# Minibinder mutations against a Cytophagales carboxypeptidase-like regulatory domain-containing protein

Target, a carboxypeptidase-like regulatory domain-containing protein from Cytophagales: MKHGFLLIFSLLTLTTYCQTGNIRGHITNSDKESDLKYVTIYLAHGDTLVKNKGAIPDSSGNFIIDDIPLGQYSLRVQQLGFRDFVLDSLTISNATILTLNLNYPPPCDKRLAKNEKPKCIGGHTDNIIPISYGLPFKRTLRKAKRGKVFLAGCIITRCDPRFYCKLHKRQLQYEN

Starting minibinder: MEKELVTFAIAAEKDDLMFDLIARVWSPKGNPQAIINSQQDIKEYLEKKKGYTNVKVFIQSIQ

Here is the predicted structure of the unmutated complex.
């Protein structure tokens, strides 16, 4: 009887240990105007940040994310004035080190040609409106009330999106 | 304990408009995780308590 009780206690103790994974990564800075100390890296489930699971690269571009519960994540990289980078479907499946080597930031979107229509997911061109940055004039406000333009804030950067999809409620980005 | 002043630039949407907001937070020096956590707390506050959507929080400066 004493051995059976001790075995039950030992099994319960063993079942309280959970494995976690780790990320060791490096950001190669791909734009001379980017400054790695303003880059933030974080794990997410969809649009929800995972608390305490993020990093800022050091001066050499190295970053560490430790003690990651097993599961599925996206890794997101952002900096003011640059495009987001997203690595979807990142799996932490055992107590190992996942090594990541990333180039950041991605290039800004190319401007569309004069006759080229902006497209959204699935290639549709309806419900796509221009984005207006800065303090809007009265005419621009009237256009926005009619759903003809998306009003953005006054922060203007070189990578600002130029089109908004009303159907998917997202700003559009295009590959170079 | 030494602290640094982190200025966050925030892009947030409400009623189909985008707003530029600023937040300044004293954060422990040498603790990047505290900065990441502040970004998350600001996003959650604005989205859950103030009705903003698509909130993005960026580091503008560290002093």
């Amino acid at each position: 009887m004493k051995h059976g009780f001790l075995l039950i206690f030992s099994l319960l103790t063993l079942t309280t240990y959970c494995q976690t994974g780790n990320i060791r990564g490096h950001i190669t800075n791909s734009d001379k105007e980017s400054d790695l100390k303003y880059v933030t890296i974080y794990l997410a489930h969809g649009d929800t940040l995972v608390k305490n699971k993020g990093a800022i690269p050091d001066s050499s571009g190295n970053f560490i994310i430790d003690d990651i519960p097993l599961g599925q994540y996206s890794l997101r990289v952002q900096q003011l004035g640059f495009r987001d980078f997203v690595l979807d479907s990142l799996t932490i499946s055992n107590a190992t080190i996942l090594t990541l080597n990333l180039n950041y930031p991605p290039p800004c979107d190319k401007r569309l040609a004069k006759n080229e229509k902006p497209k959204c997911i699935g290639g549709h061109t309806d419900n796509i409106i221009p984005i207006s940055y800065g303090l809007p004039f009265k005419r621009t406000l009237r256009k926005a009330k009619r759903g003809k333009v998306f009003l953005a804030g006054c922060i203007i950067t070189r990578c600002d999106p130029r089109f908004y999809c009303k159907l998917h409620k997202r700003q559009l980005q295009y590959e170079n | 304990m030494e602290k640094e002043l982190v200025t966050f630039a925030i892009a947030a949407e409400k009623d189909d408009l985008m707003f530029d907001l600023i937040a300044r937070v004293w954060s422990p020096k040498g603790n990047p995780q505290a900065i990441i956590n502040s970004q998350q707390d600001i996003k959650e506050y604005l989205e859950k308590k103030k009705g903003y959507t698509n909130v993005k929080v960026f580091i503008q400066s560290i002093q």

All structures and mutational effects were computed, not measured by experiment.

## D20M

Binder D20, in strand 2, packed against target G153 and I155 and hydrogen-bonded to the backbone of C154 and I155. Adding D20M was predicted to leave binding about the same, so the starting design remained the current lead. Methionine kept only the I155 packing, and binder M18 lost its backbone hydrogen bond to target L151. Hydrophobic contact may have offset the lost bonds in this pose.

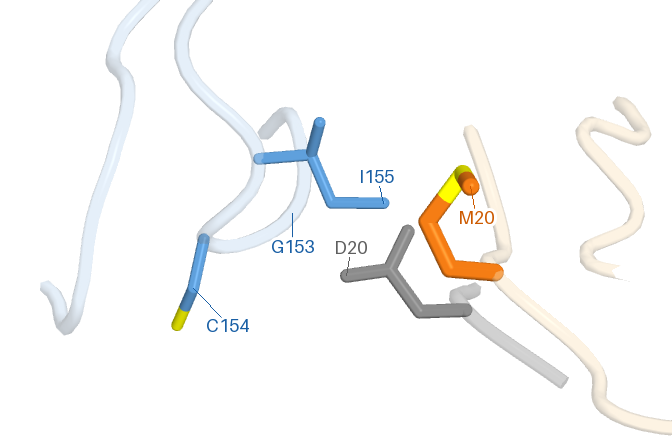
D20M beside target G153, C154 and I155, with the old side chain gray, the new one orange and target residues blue. Here and below, any dashes link polar atoms that lie close in one sampled model; the text goes by what most predictions agree on, which may be fewer bonds.

## M18I and Q60F

Binder M18, in strand 2, contacted target F150, L151 and A152, while Q60, in strand 3, lay against target L80. Together, M18I and Q60F were likely neutral for binding and were not kept. I18 touched only A152, and F60 still met L80. Binder Q33 gained a hydrogen bond to the target's N52 backbone while binder E44 lost its salt bridge to K51, so gains and losses may have cancelled.

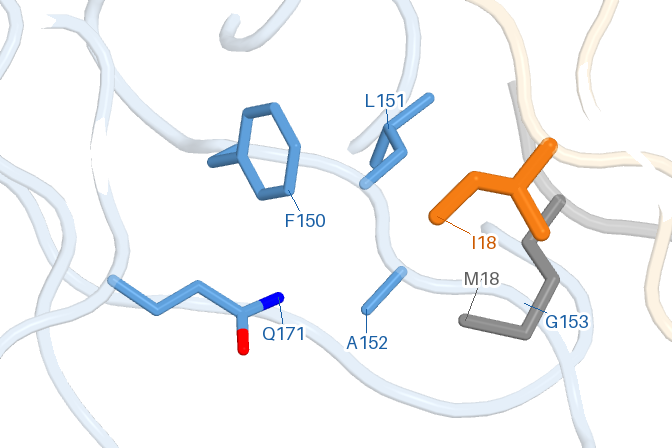
M18I with target F150, L151, A152, G153 and Q171.

## D16Q

Binder loop residue D16 only grazed target F150 and K169. The D16Q mutation was predicted to spare affinity and was set aside. Glutamine made no lasting contact, and binder M18's bond to L151 and D20's packing on G153 disappeared, suggesting that these contacts contributed little.

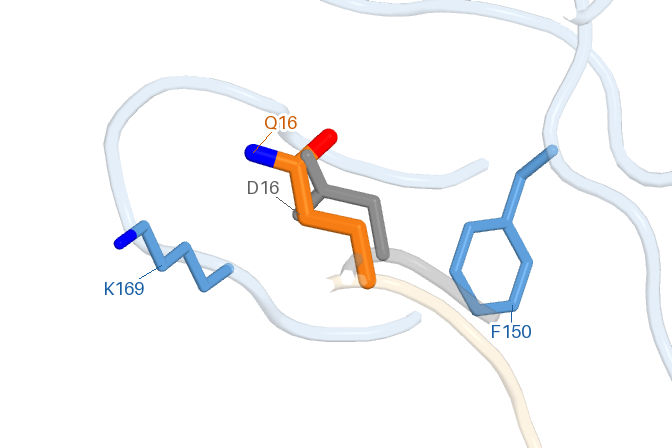
D16Q with target F150 and K169.

## F58Y

Binder F58, in strand 3, rested on target Q78, Q79 and L80. Adding F58Y made no appreciable difference to modelled binding, and the current lead stood. Tyrosine covered the same residues, its hydroxyl apparently finding no partner.

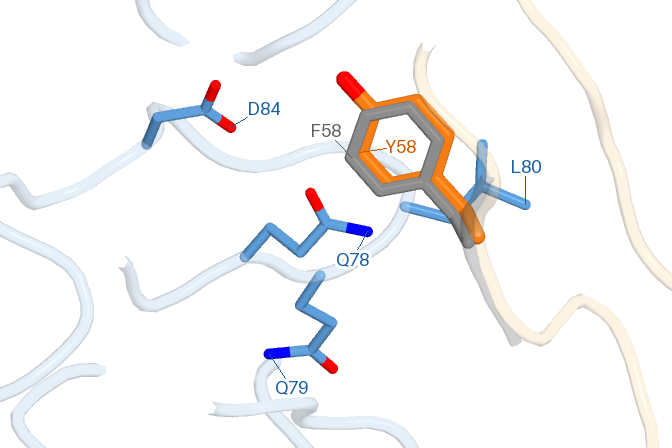
F58Y with target Q78, Q79, L80 and D84.

## M18P and Q40L

Binder M18 packed against target F150 and A152 and shared a backbone hydrogen bond with L151, while Q40, in the helix, touched target L49 and K51. The combination of M18P and Q40L was likely beneficial for binding and became the current lead.

Proline, which has no backbone NH, lost the L151 bond and settled against target P136 and G153. L40 packed on Y42 and L49, a plausible hydrophobic match, and binder Q39 gained a hydrogen bond to Y42. Neither mutation was tested alone, so the credit could not be divided.

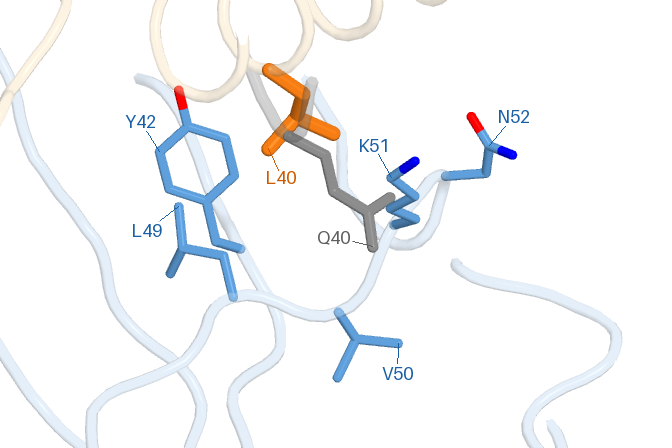
Q40L with target Y42, L49, V50, K51 and N52.

## Q39K

Binder Q39, in the helix, packed on target T40 and hydrogen-bonded to T40 and Y42. The Q39K mutation boosted predicted affinity and was carried forward. Lysine hydrogen-bonded to T40 and Q78 and packed on T40 and Y42. The binder shifted, and its V57 backbone lost a bond to Q78. The longer side chain probably helped by laying its carbons against the tyrosine while its amine reached polar partners.

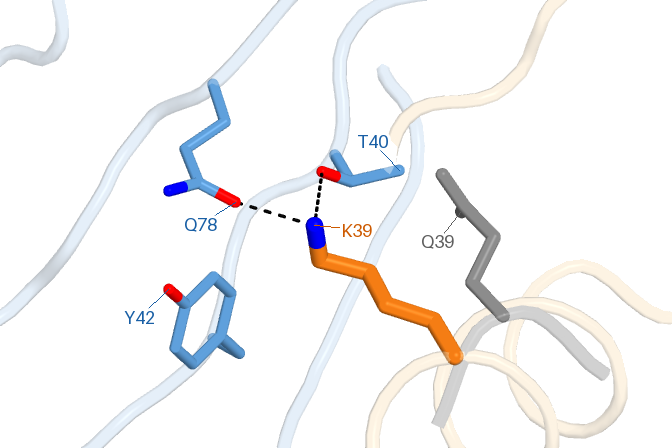
Q39K with target T40, Y42 and Q78.

## Q33M

In the current lead's helix, Q33 lay against target N52 and G54 and hydrogen-bonded to the G54 backbone. Adding Q33M was expected to make binding far weaker, and it was dropped. The mutant could not be placed reliably on the target. Methionine's inability to replace the amide's hydrogen bond was a possible cause.

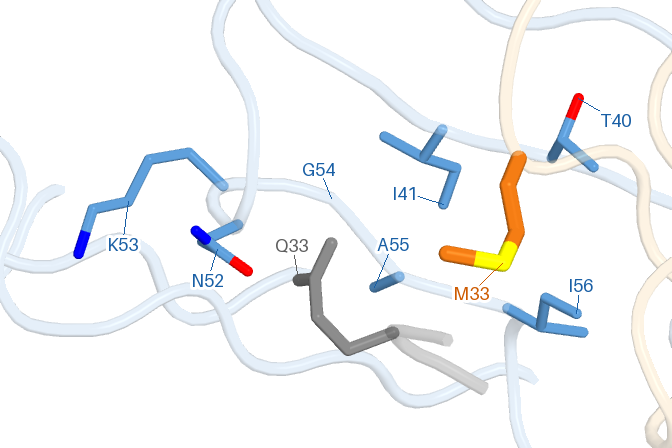
Q33M, overlaid on the earlier pose, with target T40, I41 and N52 through I56.

## D20T

Binder D20 now packed on target C154 and hydrogen-bonded to its backbone. Relative to the current lead, D20T was likely very detrimental to binding and was discarded. Threonine touched only I155, and the pose moved. The C154 bond may have mattered more here than in the starting design, which had tolerated methionine.

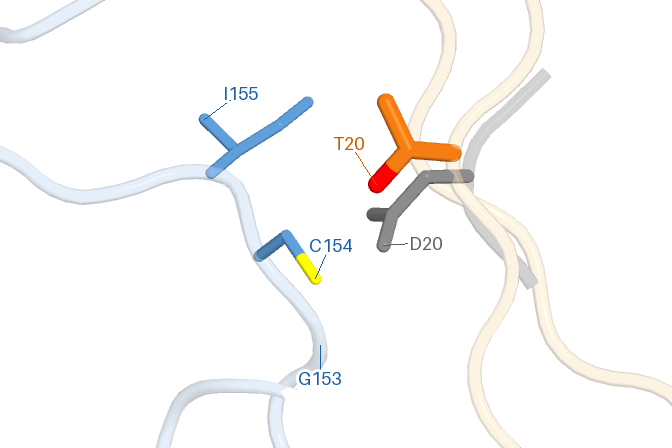
D20T with target G153, C154 and I155.

## V25H

Binder V25, in strand 2, had no consistent target contact. The V25H mutation compromised predicted affinity and was not retained. Histidine made none either, so contacts did not explain the loss, though valine's stronger preference for strands might have.

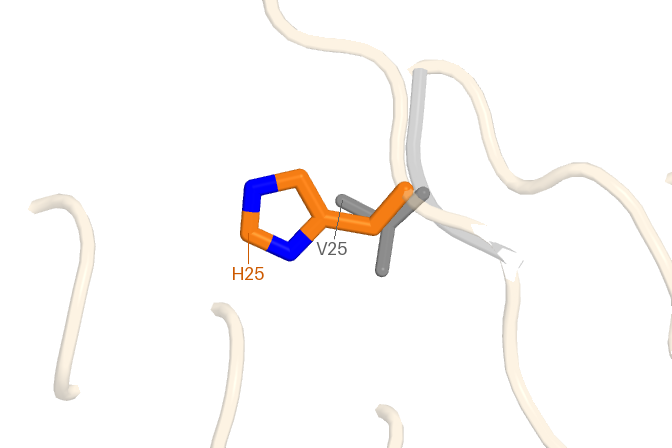
V25H, with no target residue close enough to draw.

## N37S

Binder N37, in the helix, packed against target N52 and hydrogen-bonded to both its side chain and backbone. Adding N37S was predicted to make binding much weaker, so asparagine stayed. No dependable pose emerged; serine was probably too short to reproduce both bonds.

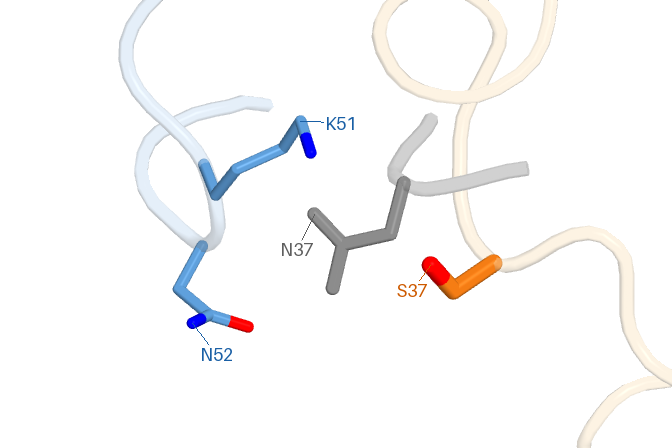
N37S, overlaid on the earlier pose, with target K51 and N52.

## D20L and I59K

Binder D20 held target C154, while I59, in strand 3, packed on target Y38 and T40. Together, D20L and I59K were likely highly detrimental to binding and were rejected. The mutant's placement was uncertain. Leucine's side chain could not hydrogen-bond, and lysine brought charge to a packing site, so either or both could have been responsible.

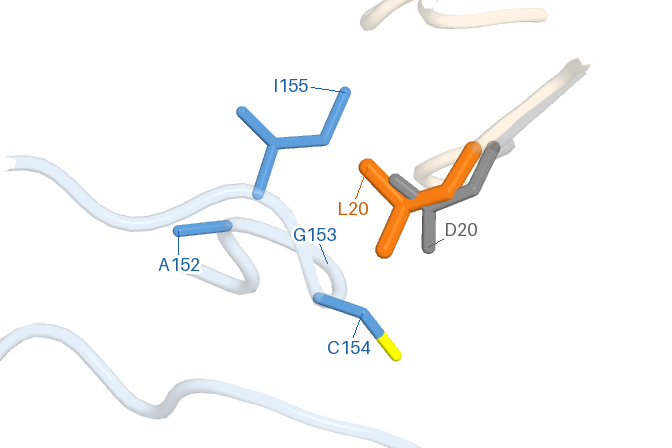
D20L, overlaid on the earlier pose, with target A152, G153, C154 and I155.

## K56Y

Binder K56, in strand 3, formed a salt bridge with target D84. The K56Y mutation reduced predicted affinity, leaving the current lead unchanged. Tyrosine merely brushed Q78 and D84, apparently too little to replace the charge pair.

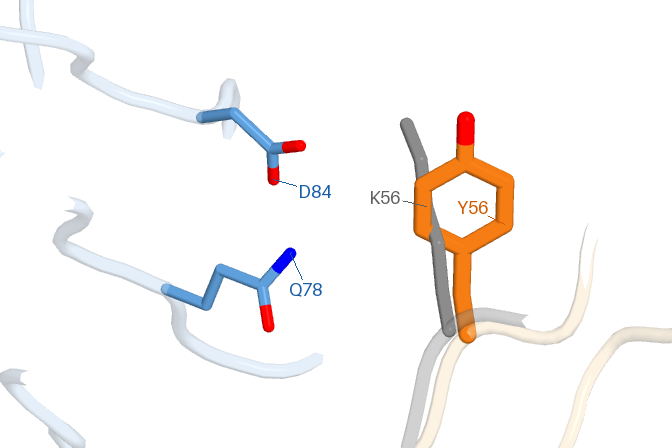
K56Y with target Q78 and D84.

## E44Y

Binder E44, in the helix, had no stable target contact in the current lead. Adding E44Y weakened modelled binding, and it was not kept. Tyrosine also failed to engage the target, so the contacts offered no explanation.

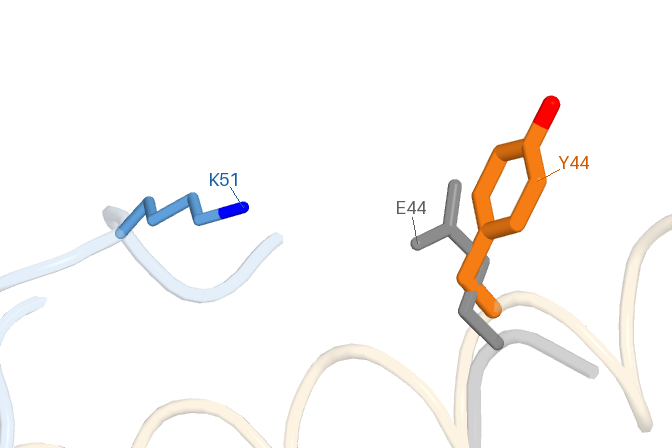
E44Y with target K51.

## A11Q and R24Q

Binder A11, in strand 1, grazed target I155, while R24, in strand 2, made no regular contact. Combining A11Q and R24Q was likely very harmful to binding, and both were dropped. Q11 skimmed target L80, Q24 remained unengaged, and the pose shifted, with binder D20 no longer packing on C154. Crowding at position 11 or disturbance of the binder's sheet was possible, but neither mutation was isolated.

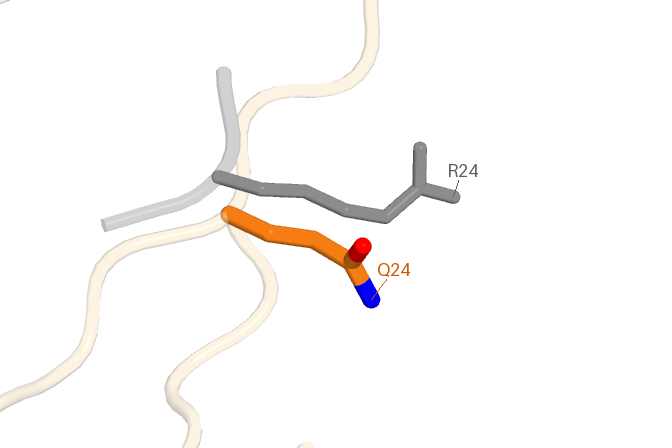
R24Q, with no target residue close enough to draw.

## E13R

Binder E13, in strand 1, had no persistent target contact. The E13R mutation raised predicted affinity and joined the current lead. Arginine packed on target F150 and hydrogen-bonded to the L151 backbone. Its length and hydrogen-bond donors probably suited this loop, re-engaging residues that binder M18 had once contacted.

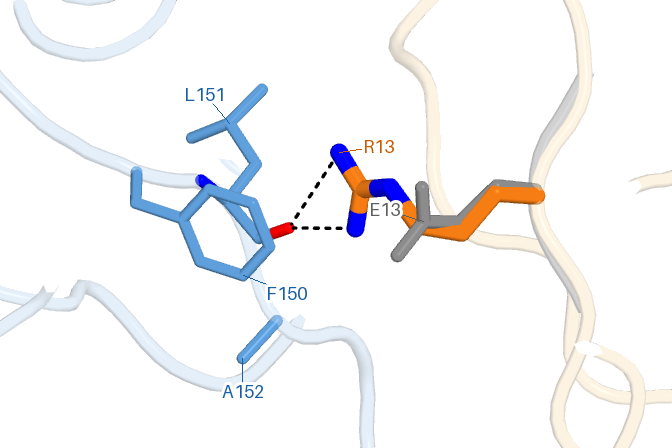
E13R with target F150, L151 and A152.

## E44W

In the current lead, binder E44 formed a salt bridge with target K51. Adding E44W was predicted to leave binding essentially unchanged, and it was not adopted. Tryptophan found no steady partner, while binder N37 gained packing on K51. The bridge therefore seemed dispensable, although neither aromatic tried here had helped.

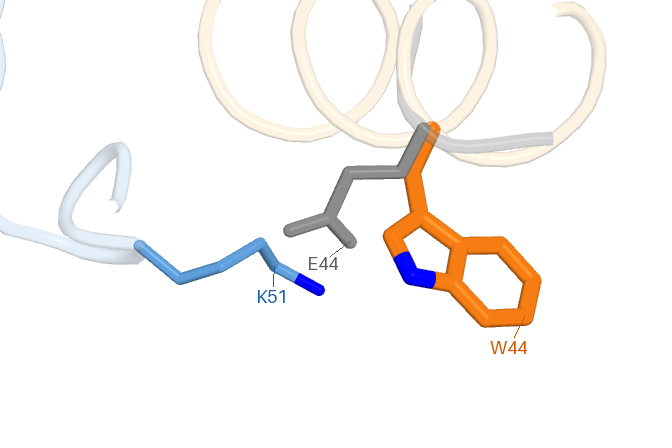
E44W with target K51.

## F58L

Binder F58 now packed on target Q78, Q79, L80 and I155. F58L was likely neutral for binding, and phenylalanine was retained. Leucine kept Q78 and L80, perhaps the essential part of this patch. Binder Q33 also lost its packing on N52 and G54, and N37 its bond to the N52 backbone, so not every contact there appeared necessary.

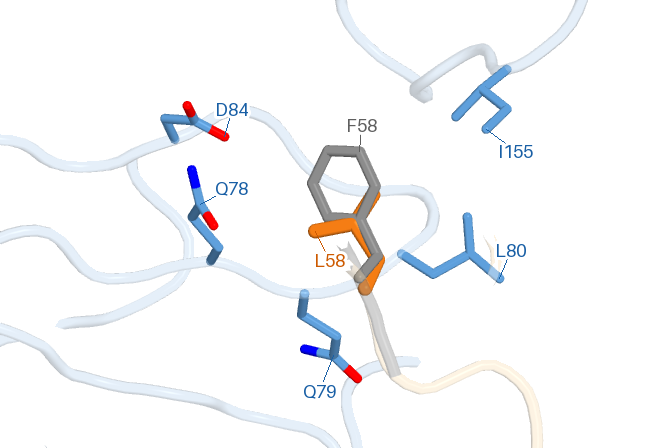
F58L with target Q78, Q79, L80, D84 and I155.

## The final design and what the target favored

The best design carried E13R, M18P, Q39K and Q40L. It had a confidently modelled interface and was predicted to bind far better than the starting design.

Final sequence: MEKELVTFAIAARKDDLPFDLIARVWSPKGNPQAIINSKLDIKEYLEKKKGYTNVKVFIQSIQ

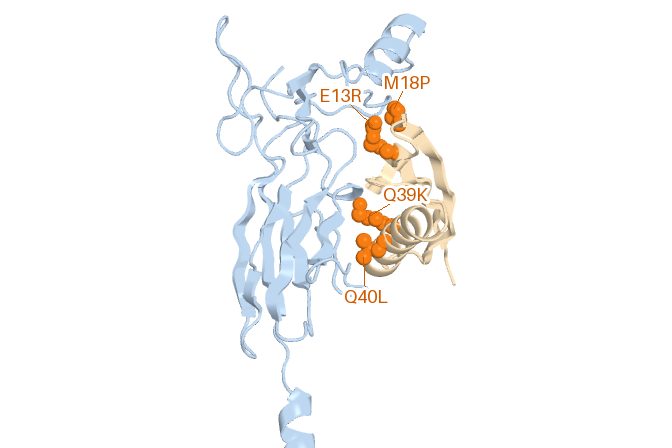
The final complex, with the target pale blue, the binder pale orange and side chains changed from the start shown as orange spheres.

Along the binder's helix, the predictions favored polar amides at 33 and 37, facing target G54 and N52, and lysine at 39, spanning target T40, Y42 and Q78. Leucine at 40 suited target Y42 and L49, though it was tested only with proline at 18. Binder P32, I35 and I36 supplied further packing around target G54 to I56 but were never varied.

On the binder's strands, the predictions favored arginine at 13 for target F150 and L151, aspartate at 20 for the C154 backbone in the later pose, and lysine at 56 opposite target D84. Position 58 accepted phenylalanine, tyrosine or leucine against target Q78 and L80.

The predictions argued against replacing the hydrogen-bonding residues at binder 20, 33 and 37 with shorter or nonpolar ones in the later designs, and against giving up the charge at 56. Aromatics at 44 brought no gain, and V25H showed that even a position without target contacts could carry a predicted cost.